The site on this DUF971 domain-containing protein from Ilumatobacter sp. posed a mixed chemical problem. Acidic side chains and backbone hydrogen-bonding groups lay among aliphatic residues and tryptophans, so a binder had to cover greasy surface while also giving polar groups a partner. The starting point was an 81-residue minibinder with a short strand and three helices.

Target sequence: MTDPRGAVPQVVDIELDRASELRVSYDDGVVCTFPLLPLRLACPCATCRSRREADQLPYGGDSVTADGAELQGNWGISITWSDGHSTGIYPWTHLRSWWDSGLD

Starting binder: HQKFKIFPGFRKFMKKIRREILKAKSKKEIKRIAKKIYKEDVKNFRKQGGKMKYSKESEEMFVDFVMYNFEEVVEYVEKNN

Predicted starting complex, target first:
Amino acid sequence: MTDPRGAVPQVVDIELDRASELRVSYDDGVVCTFPLLPLRLACPCATCRSRREADQLPYGGDSVTADGAELQGNWGISITWSDGHSTGIYPWTHLRSWWDSGLD
Amino acid sequence: HQKFKIFPGFRKFMKKIRREILKAKSKKEIKRIAKKIYKEDVKNFRKQGGKMKYSKESEEMFVDFVMYNFEEVVEYVEKNN
Repeated sequence: MTDPRGAVPQVVDIELDRASELRVSYDDGVVCTFPLLPLRLACPCATCRSRREADQLPYGGDSVTADGAELQGNWGISITWSDGHSTGIYPWTHLRSWWDSGLD
Repeated sequence: HQKFKIFPGFRKFMKKIRREILKAKSKKEIKRIAKKIYKEDVKNFRKQGGKMKYSKESEEMFVDFVMYNFEEVVEYVEKNN
């Protein structure tokens, strides 16, 4: 039985700089900044996961911008990318775990 | 540059997921519960003014999210049933 001894951080602010980054602020005071190209390459949709599993890049360009983003219910965010890709949903817990592990 | 309207309740939503999937007697039932929760979340989010549409892909991504984030609960349910 999992006992929630620590609070799951609540997102309190989200800002998308369409040229550079997604910024997510959590109620524990942590601010996570995700540069757009790494974020695009980490897209969690099935197609992008399959490409990474096959040792292929999900996107081959040297840079990418965001046309926009939408909240997906209470659990994540989707981004419409300049290459036309829009199918991934990034859960808040996934983004936070990735930030906590150093984005490497 | 885009700013977003924040809808509070993520922490409460995660607690709800955990409590509901603990009622399951199998991994298959956990996935069924996750699909039900996804559909409710879409409806509730839209009622709050959010933009979200049902899609089979988004539902499957939510199921994956549940199975990953609550792996310990999935294991508990399987061990006790």

All structures were computed, and every verdict reflects a prediction about the interface rather than a measured affinity. Each trial was made from, and compared with, the best design so far, called the template. Target residues are identified as such; all others belong to the binder.

## Trial 1: positions 45 and 57

Phe45 to His with Glu57 to Leu left the binder a weaker one, by prediction. In the second helix, Phe45 had covered target Leu71 and Gly73. The more polar histidine reached only the glycine, and nearby Asp41 lost its hydrogen bond to the backbone of target Asn74. Leu57, in the third helix, settled against target Thr87, apparently too little compensation.

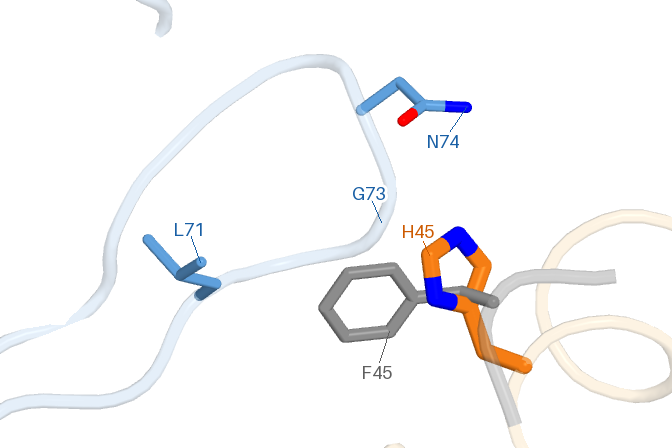
Phe45 to His near target Leu71, Gly73 and Asn74, with the old side chain gray, the new one orange and target residues blue. Here and below, any dashes link polar atoms that lie close in one sampled model; a bond that most other predictions lack is treated as absent in the text.

## Trial 2: positions 10 and 62

Predicted affinity after Phe10 to Tyr and Phe62 to Met was sharply reduced, and no reliable binding arrangement emerged. Phe10, in the first helix, had nestled among target Val8, Trp75, Trp92 and Thr93, while Phe62, in the third, leaned on the same Trp75. An added hydroxyl or a missing ring could each have disturbed this cluster.

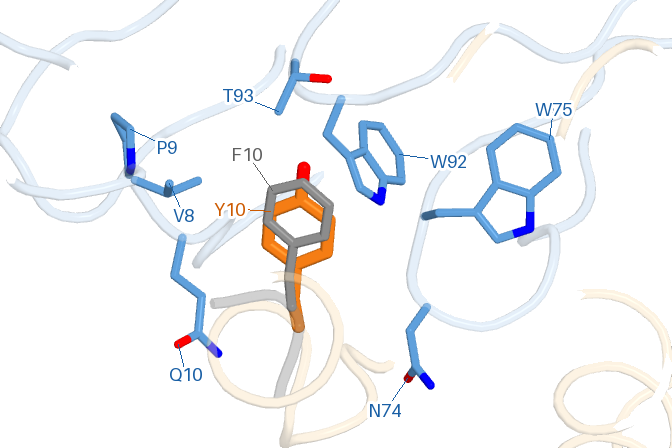
Phe10 to Tyr among target Val8, Trp75, Trp92 and Thr93.

## Trial 3: positions 1 and 4

Introduced together, His1 to Asn and Phe4 to Leu gave improved predicted affinity. Asn1 kept the hydrogen bond to target Glu15 and added contact with target Leu16 and Asp17. Leu4 gave up target Leu16 and Leu71 but stayed against target Ile14, Ala69 and Ile77, and formed a backbone hydrogen bond with that Ile14. The smaller side chain may have let the strands pair more closely. This variant became the template.

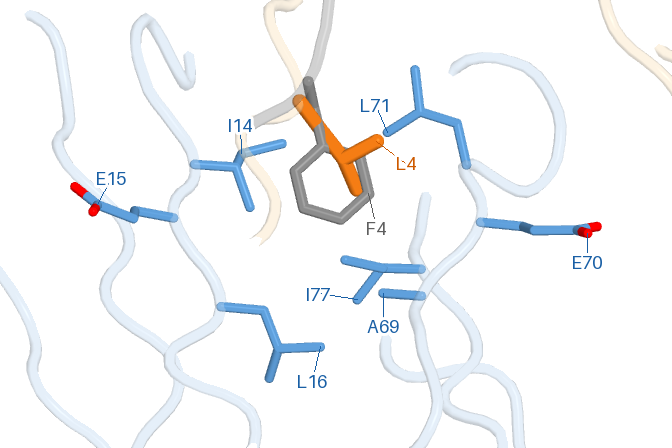
Phe4 to Leu beside target Ile14, Ala69, Leu71 and Ile77.

## Trial 4: positions 1 and 65

The form with Asn1 to Arg and Phe65 to Glu was predicted to grip the target far less tightly. Arg1 traded the hydrogen bond to target Glu15 for a salt bridge with target Asp17. In the third helix, Glu65 hydrogen-bonded to target Thr93 but lost the ring's contact with target Trp75. A charge in place of that nonpolar cover was plausibly costly.

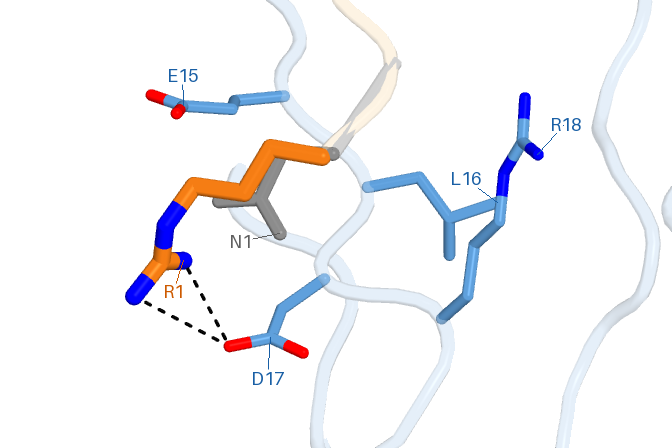
Asn1 to Arg beside target Glu15 and Asp17.

## Trial 5: positions 11, 38, 45 and 61

Arg11 to Trp, Tyr38 to His, Phe45 to Met and Met61 to Glu made a much weaker binder in the model. Trp11 forfeited a salt bridge with target Asp27 and a hydrogen bond to the backbone of target Val8, while its neighbor Phe10 slipped off target Trp75 and Trp92. Met45 missed target Leu71, and His38 made no lasting contact. Glu61 gained a hydrogen bond to the backbone of target Ile89, though it put a charge on a largely nonpolar patch.

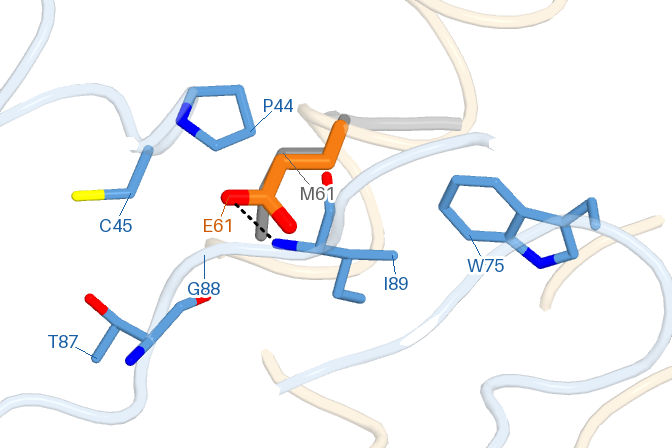
Met61 to Glu near target Cys45, Gly88 and Ile89.

## Trial 6: positions 1, 15, 41 and 58

After Asn1 to His, Lys15 to Ser, Asp41 to Leu and Ser58 to Ile, computed affinity fell. Asp41 had hydrogen-bonded to both the side chain and backbone of target Asn74, which leucine could not do, a likely source of the loss. His1 shifted from target Glu15 to Asp17, Ile58 met target Ile89, and position 15 stayed out of the interface.

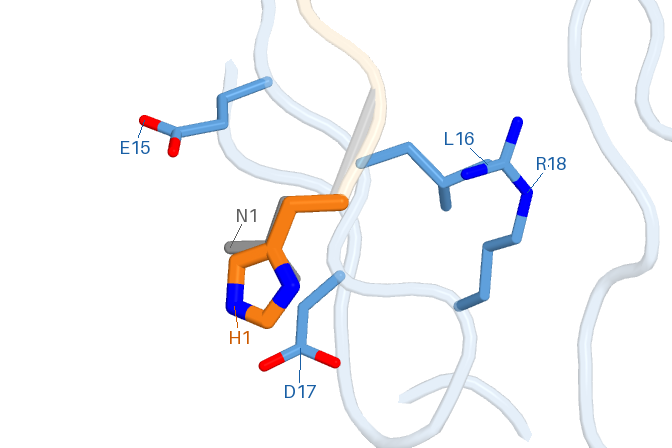
Asn1 to His beside target Glu15 and Asp17.

## Trial 7: positions 41, 52, 62 and 64

Asp41 to Asn, Met52 to Gln, Phe62 to Tyr and Asp64 to Ala compromised predicted affinity. Even the similarly shaped Asn41 let go of target Asn74, suggesting that the carboxylate mattered. Ala64 removed a salt bridge with target Arg49. Gln52, in a loop, gained a hydrogen bond to the backbone of target Gly73. Tyr62 stayed on target Trp75, but Phe10 lost target Trp75 and Trp92.

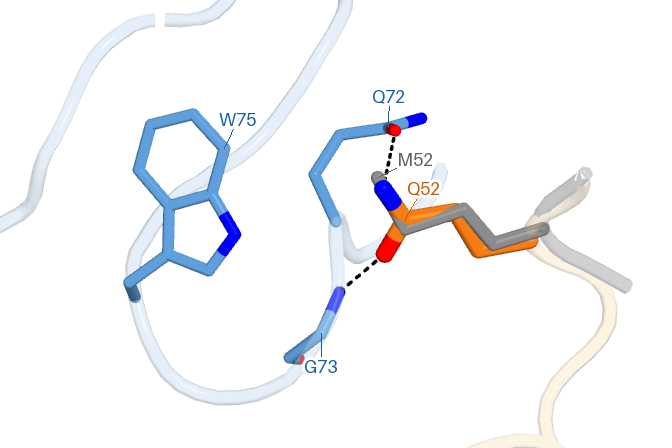
Met52 to Gln near target Gln72 and Gly73.

## Trial 8: positions 7, 13, 45 and 62

With Phe7 to Glu, Phe13 to Tyr, Phe45 to Arg and Phe62 to Glu, the modelled grip was far looser, and the binder could not be placed with confidence. Phe7 had only grazed the target, but the other rings had covered target Leu71, Gly73, Asn74 and Trp75. Charged or hydroxyl-bearing replacements probably suited that surface poorly.

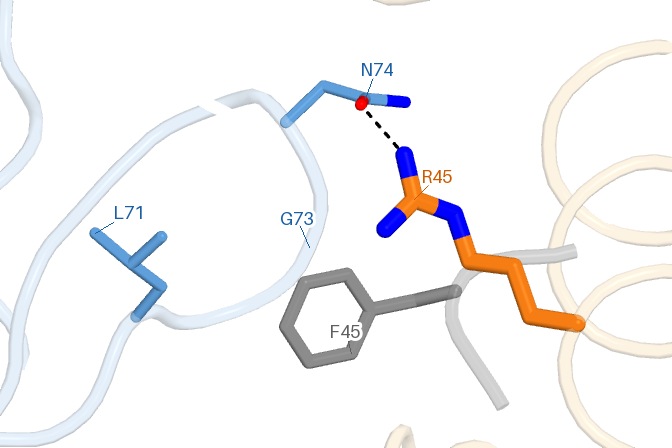
Phe45 to Arg near target Leu71, Gly73 and Asn74.

## Trial 9: positions 1, 3, 6 and 68

Asn1 to Gln, Lys3 to Arg, Ile6 to Leu and Tyr68 to His produced a weaker predicted binder. The longer Gln1 bonded to target Asp17 instead of Glu15, and Phe10 lost its hydrogen bond with target Gln10. Arg3 kept the salt bridge to target Asp13, Leu6 added target Val12 to its contacts, and position 68 remained unengaged. No single cause stood out.

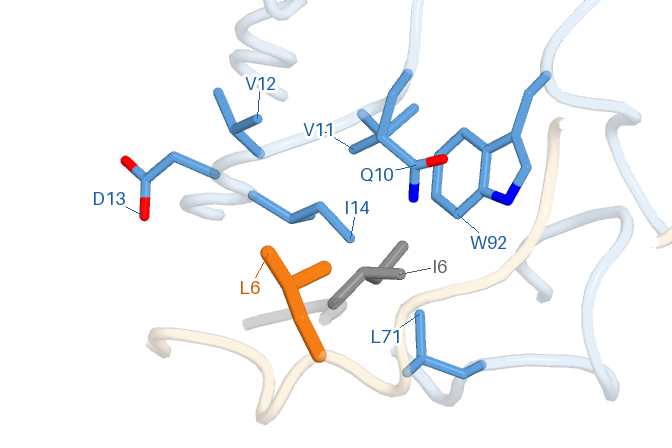
Ile6 to Leu beside target Val11, Val12 and Ile14.

## Trial 10: positions 45 and 61

Following Phe45 to Ile and Met61 to Ile, expected affinity was reduced. Ile61 broadened its contacts to include target Pro44 and Trp75. However, Ile45 fell short of target Leu71, and Asp41 lost its hydrogen bonds with target Asn74. Hydrophobicity alone therefore seemed insufficient at position 45, where the ring may also have steadied the helix.

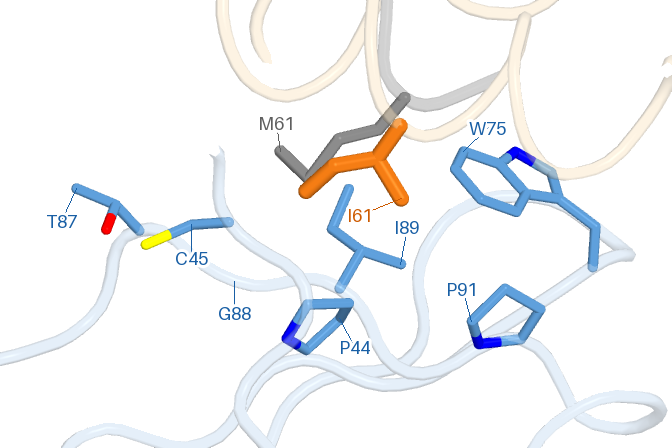
Met61 to Ile among target Pro44, Cys45, Trp75 and Ile89.

## Trial 11: positions 9, 13, 41 and 62

Combining Gly9 to Met, Phe13 to Tyr, Asp41 to Trp and Phe62 to Val severely compromised predicted affinity, leaving no trustworthy model of the complex. Gly9 had hardly met the target, but the other positions had surrounded target Asn74 and Trp75. Trp41 put bulk where hydrogen bonds had been, and Val62 was perhaps too short to reach the tryptophan.

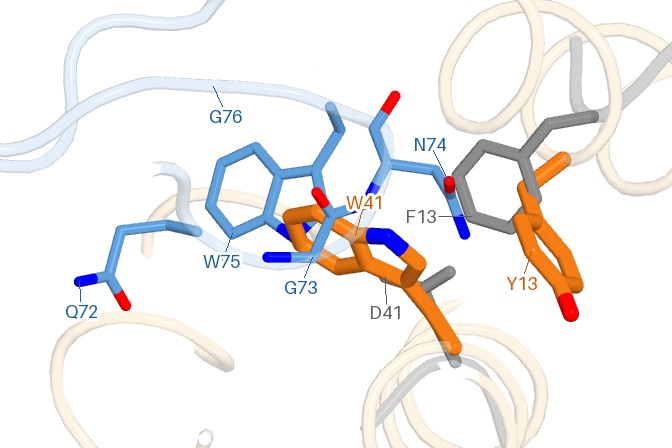
Asp41 to Trp and Phe13 to Tyr near target Asn74 and Trp75, with the variant laid onto the earlier design's pose.

## Trial 12: positions 6 and 52

The Ile6 to Val, Met52 to Phe form held the target less tightly in the prediction. Val6 kept target Val11 and Ile14 and added target Val12 and Asp13, while Phe52 lay on target Gln72 and Gly73 as methionine had. Lys3 lost touch with target Glu15, but the contacts did not really explain the decline.

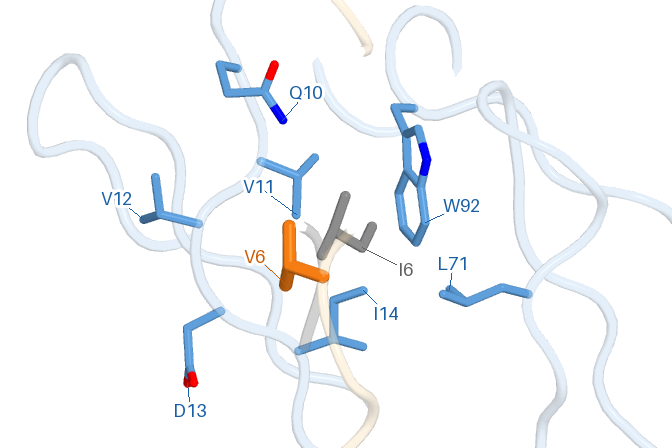
Ile6 to Val beside target Val11, Val12, Asp13 and Ile14.

## Trial 13: positions 2 and 72

Gln2 to Glu with Glu72 to Asp left a binder expected to be weaker. Glu2 preserved the strand's backbone pairing with target Leu16 and gained a salt bridge to target Arg18, but lost the hydrogen bond to the backbone of target Ala69. Since position 72 made no steady contact, that exchange was the likelier cause: an amide can donate to a carbonyl, whereas a carboxylate cannot.

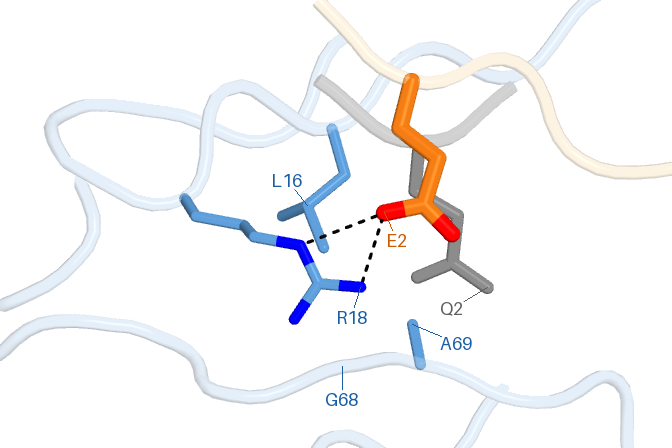
Gln2 to Glu near target Leu16, Arg18 and Ala69.

## Trial 14: positions 1 and 45

Predicted affinity after Asn1 to Leu and Phe45 to Ser was lower. Leu1 had no polar side chain to offer target Glu15, and Lys3 moved its salt bridge there from target Asp13. The small Ser45 left both target Leu71 and Gly73, and Asp41 again lost its bond to the backbone of target Asn74.

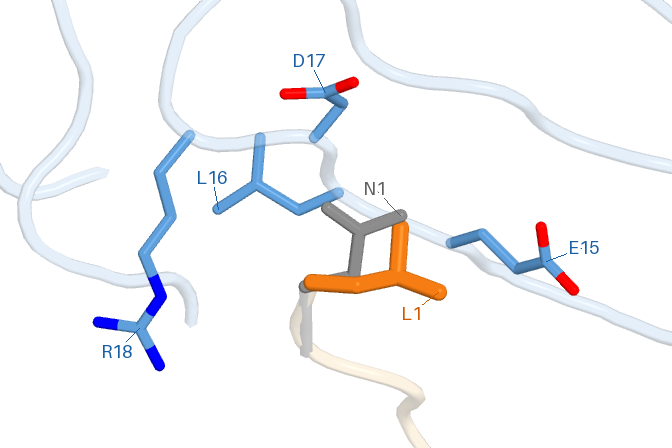
Asn1 to Leu beside target Glu15, Leu16 and Asp17.

## Trial 15: positions 61 and 69

Introduced into the third helix, Met61 to Gln and Asn69 to Asp greatly improved predicted affinity. Gln61 kept methionine's contacts and added hydrogen bonds to the backbone of target Thr87 and Ile89, probably because a neutral amide can both donate and accept. Asp69 retained the hydrogen bond to target Thr93 and added one to target His94, against which Tyr68 now rested. The pair was carried forward in the new template, with their separate contributions unknown.

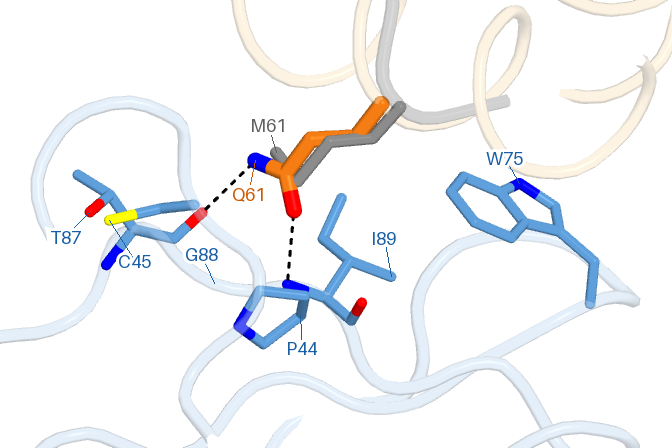
Met61 to Gln near target Cys45, Thr87, Gly88 and Ile89.

## Trial 16: positions 6 and 10

The form with Ile6 to Pro and Phe10 to Leu was modelled as gripping about as tightly. Pro6 preserved the loop's contacts with target Val11, Val12 and Ile14. Leu10 lost target Trp75 and Thr93 but held target Val8 and Trp92, suggesting that an aromatic ring was not essential there. The template stayed unchanged.

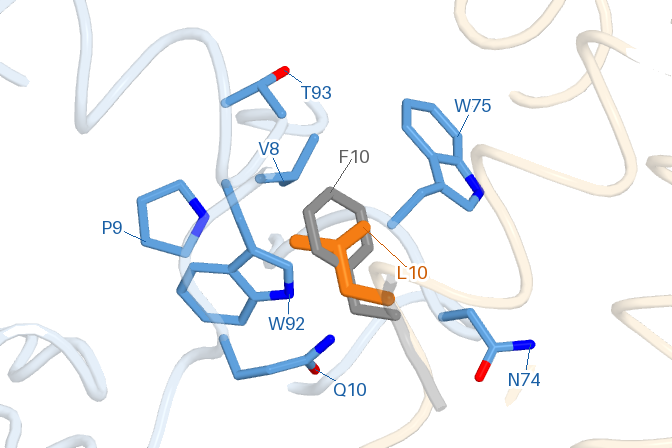
Phe10 to Leu among target Val8, Trp75, Trp92 and Thr93.

## Trial 17: positions 2, 18, 57 and 61

Gln2 to Tyr, Arg18 to Tyr, Glu57 to Trp and Gln61 to Leu yielded a far weaker predicted binder. Tyr2 kept its hydrogen bonds, Trp57 stayed on target Thr87, and Tyr18 reached the target's N-terminal residues, which may be too mobile to repay contact. Leu61 touched only target Ile89 and lost glutamine's hydrogen bonds to the target backbone, a plausible reason for the drop.

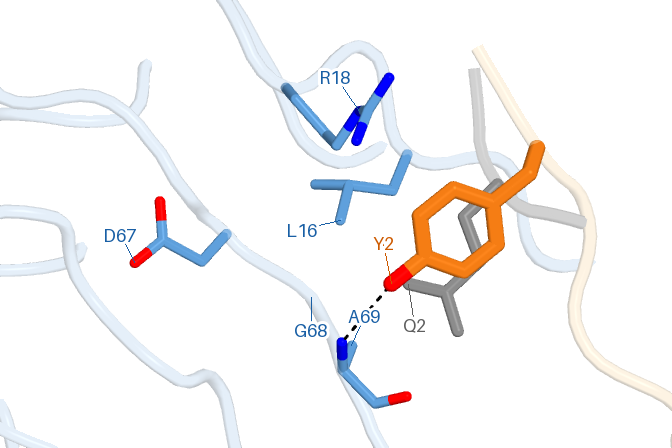
Gln2 to Tyr near target Leu16, Arg18, Gly68 and Ala69.

## Trial 18: positions 3, 8, 13 and 65

After Lys3 to Arg, Pro8 to Gly, Phe13 to Leu and Phe65 to Met, computed affinity improved. Arg3 formed salt bridges with target Asp13 and Glu15, despite approaching the like charge of target Arg23. Leu13 and Met65 kept the contacts of the rings they replaced, including target Trp75, and Gly8 only brushed the target. No mutation could be credited alone, and Arg3 had also appeared in the weaker variant of trial 9. This design became the template.

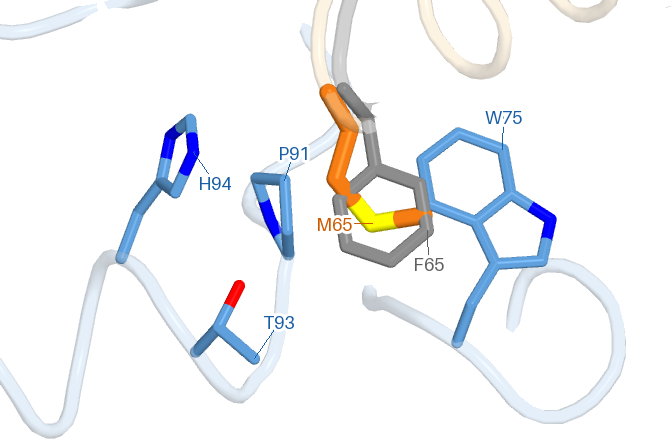
Phe65 to Met beside target Trp75 and Pro91.

## Trial 19: positions 6 and 9

With Ile6 to Pro and Gly9 to Leu introduced, predicted affinity was roughly conserved. Pro6 again matched isoleucine's contacts, and Leu9 lay against target Asn74. Lys5 gained a salt bridge to target Asp13 and Phe10 regained target Trp75, while Leu4 lost target Ile77. These shifts apparently balanced, and neither mutation was kept.

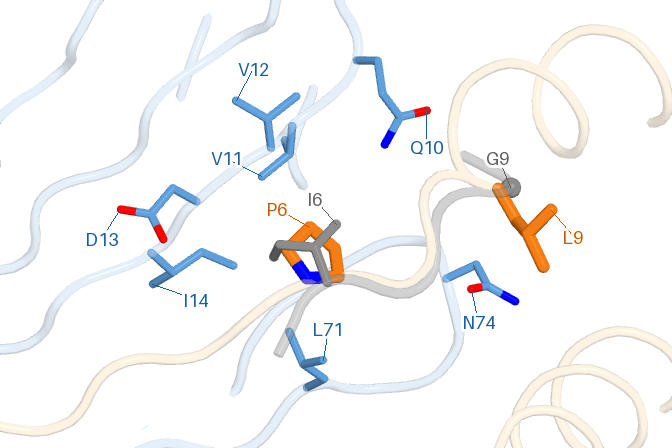
Ile6 to Pro and Gly9 to Leu near target Val11, Val12, Ile14 and Asn74.

## What the target favored

The best design was that of trial 18, which also carried the mutations from trials 3 and 15. Its interface was confidently modelled, and it was predicted to bind far better than the starting design.

Final binder: NQRLKIFGGFRKLMKKIRREILKAKSKKEIKRIAKKIYKEDVKNFRKQGGKMKYSKESEEQFVDMVMYDFEEVVEYVEKNN

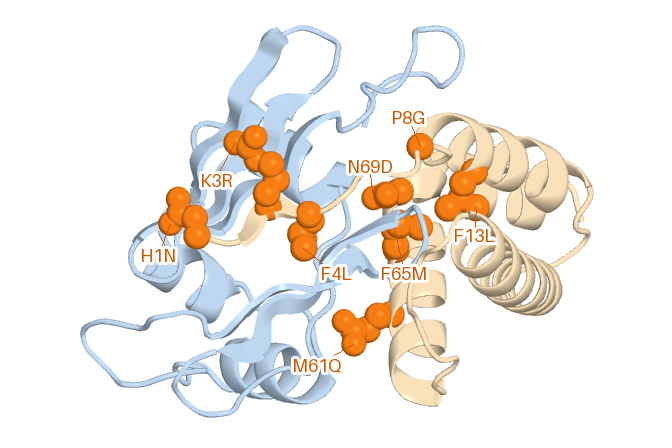
The whole final complex, with the target pale blue, the binder pale orange and side chains that differ from the start as orange spheres.

The predictions favored a strand paired with target Ile14 and Leu16, carrying a short amide at position 1, glutamine at 2, a positive charge at 3 and leucine at 4. They also favored nonpolar side chains at 6, 10, 13 and 65, where smaller or nonaromatic ones could serve, and phenylalanine at 45 and 62, over target Leu71 and Trp75 respectively.

Around these, the preferred designs placed specific polar partners: Arg11 for target Asp27, Asp41 for target Asn74, Gln61 for the backbone of target Thr87 and Ile89, Asp64 for target Arg49, and Asp69 for target Thr93 and His94.

Mutations always came in groups, so the warnings were inferences. The predictions argued against putting charges on the surface around target Trp75, tyrosine at 10 or 13, any tested replacement for Asp41, Phe45 or Phe62, and giving up hydrogen bonds to the target backbone in exchange for bulk or a new salt bridge.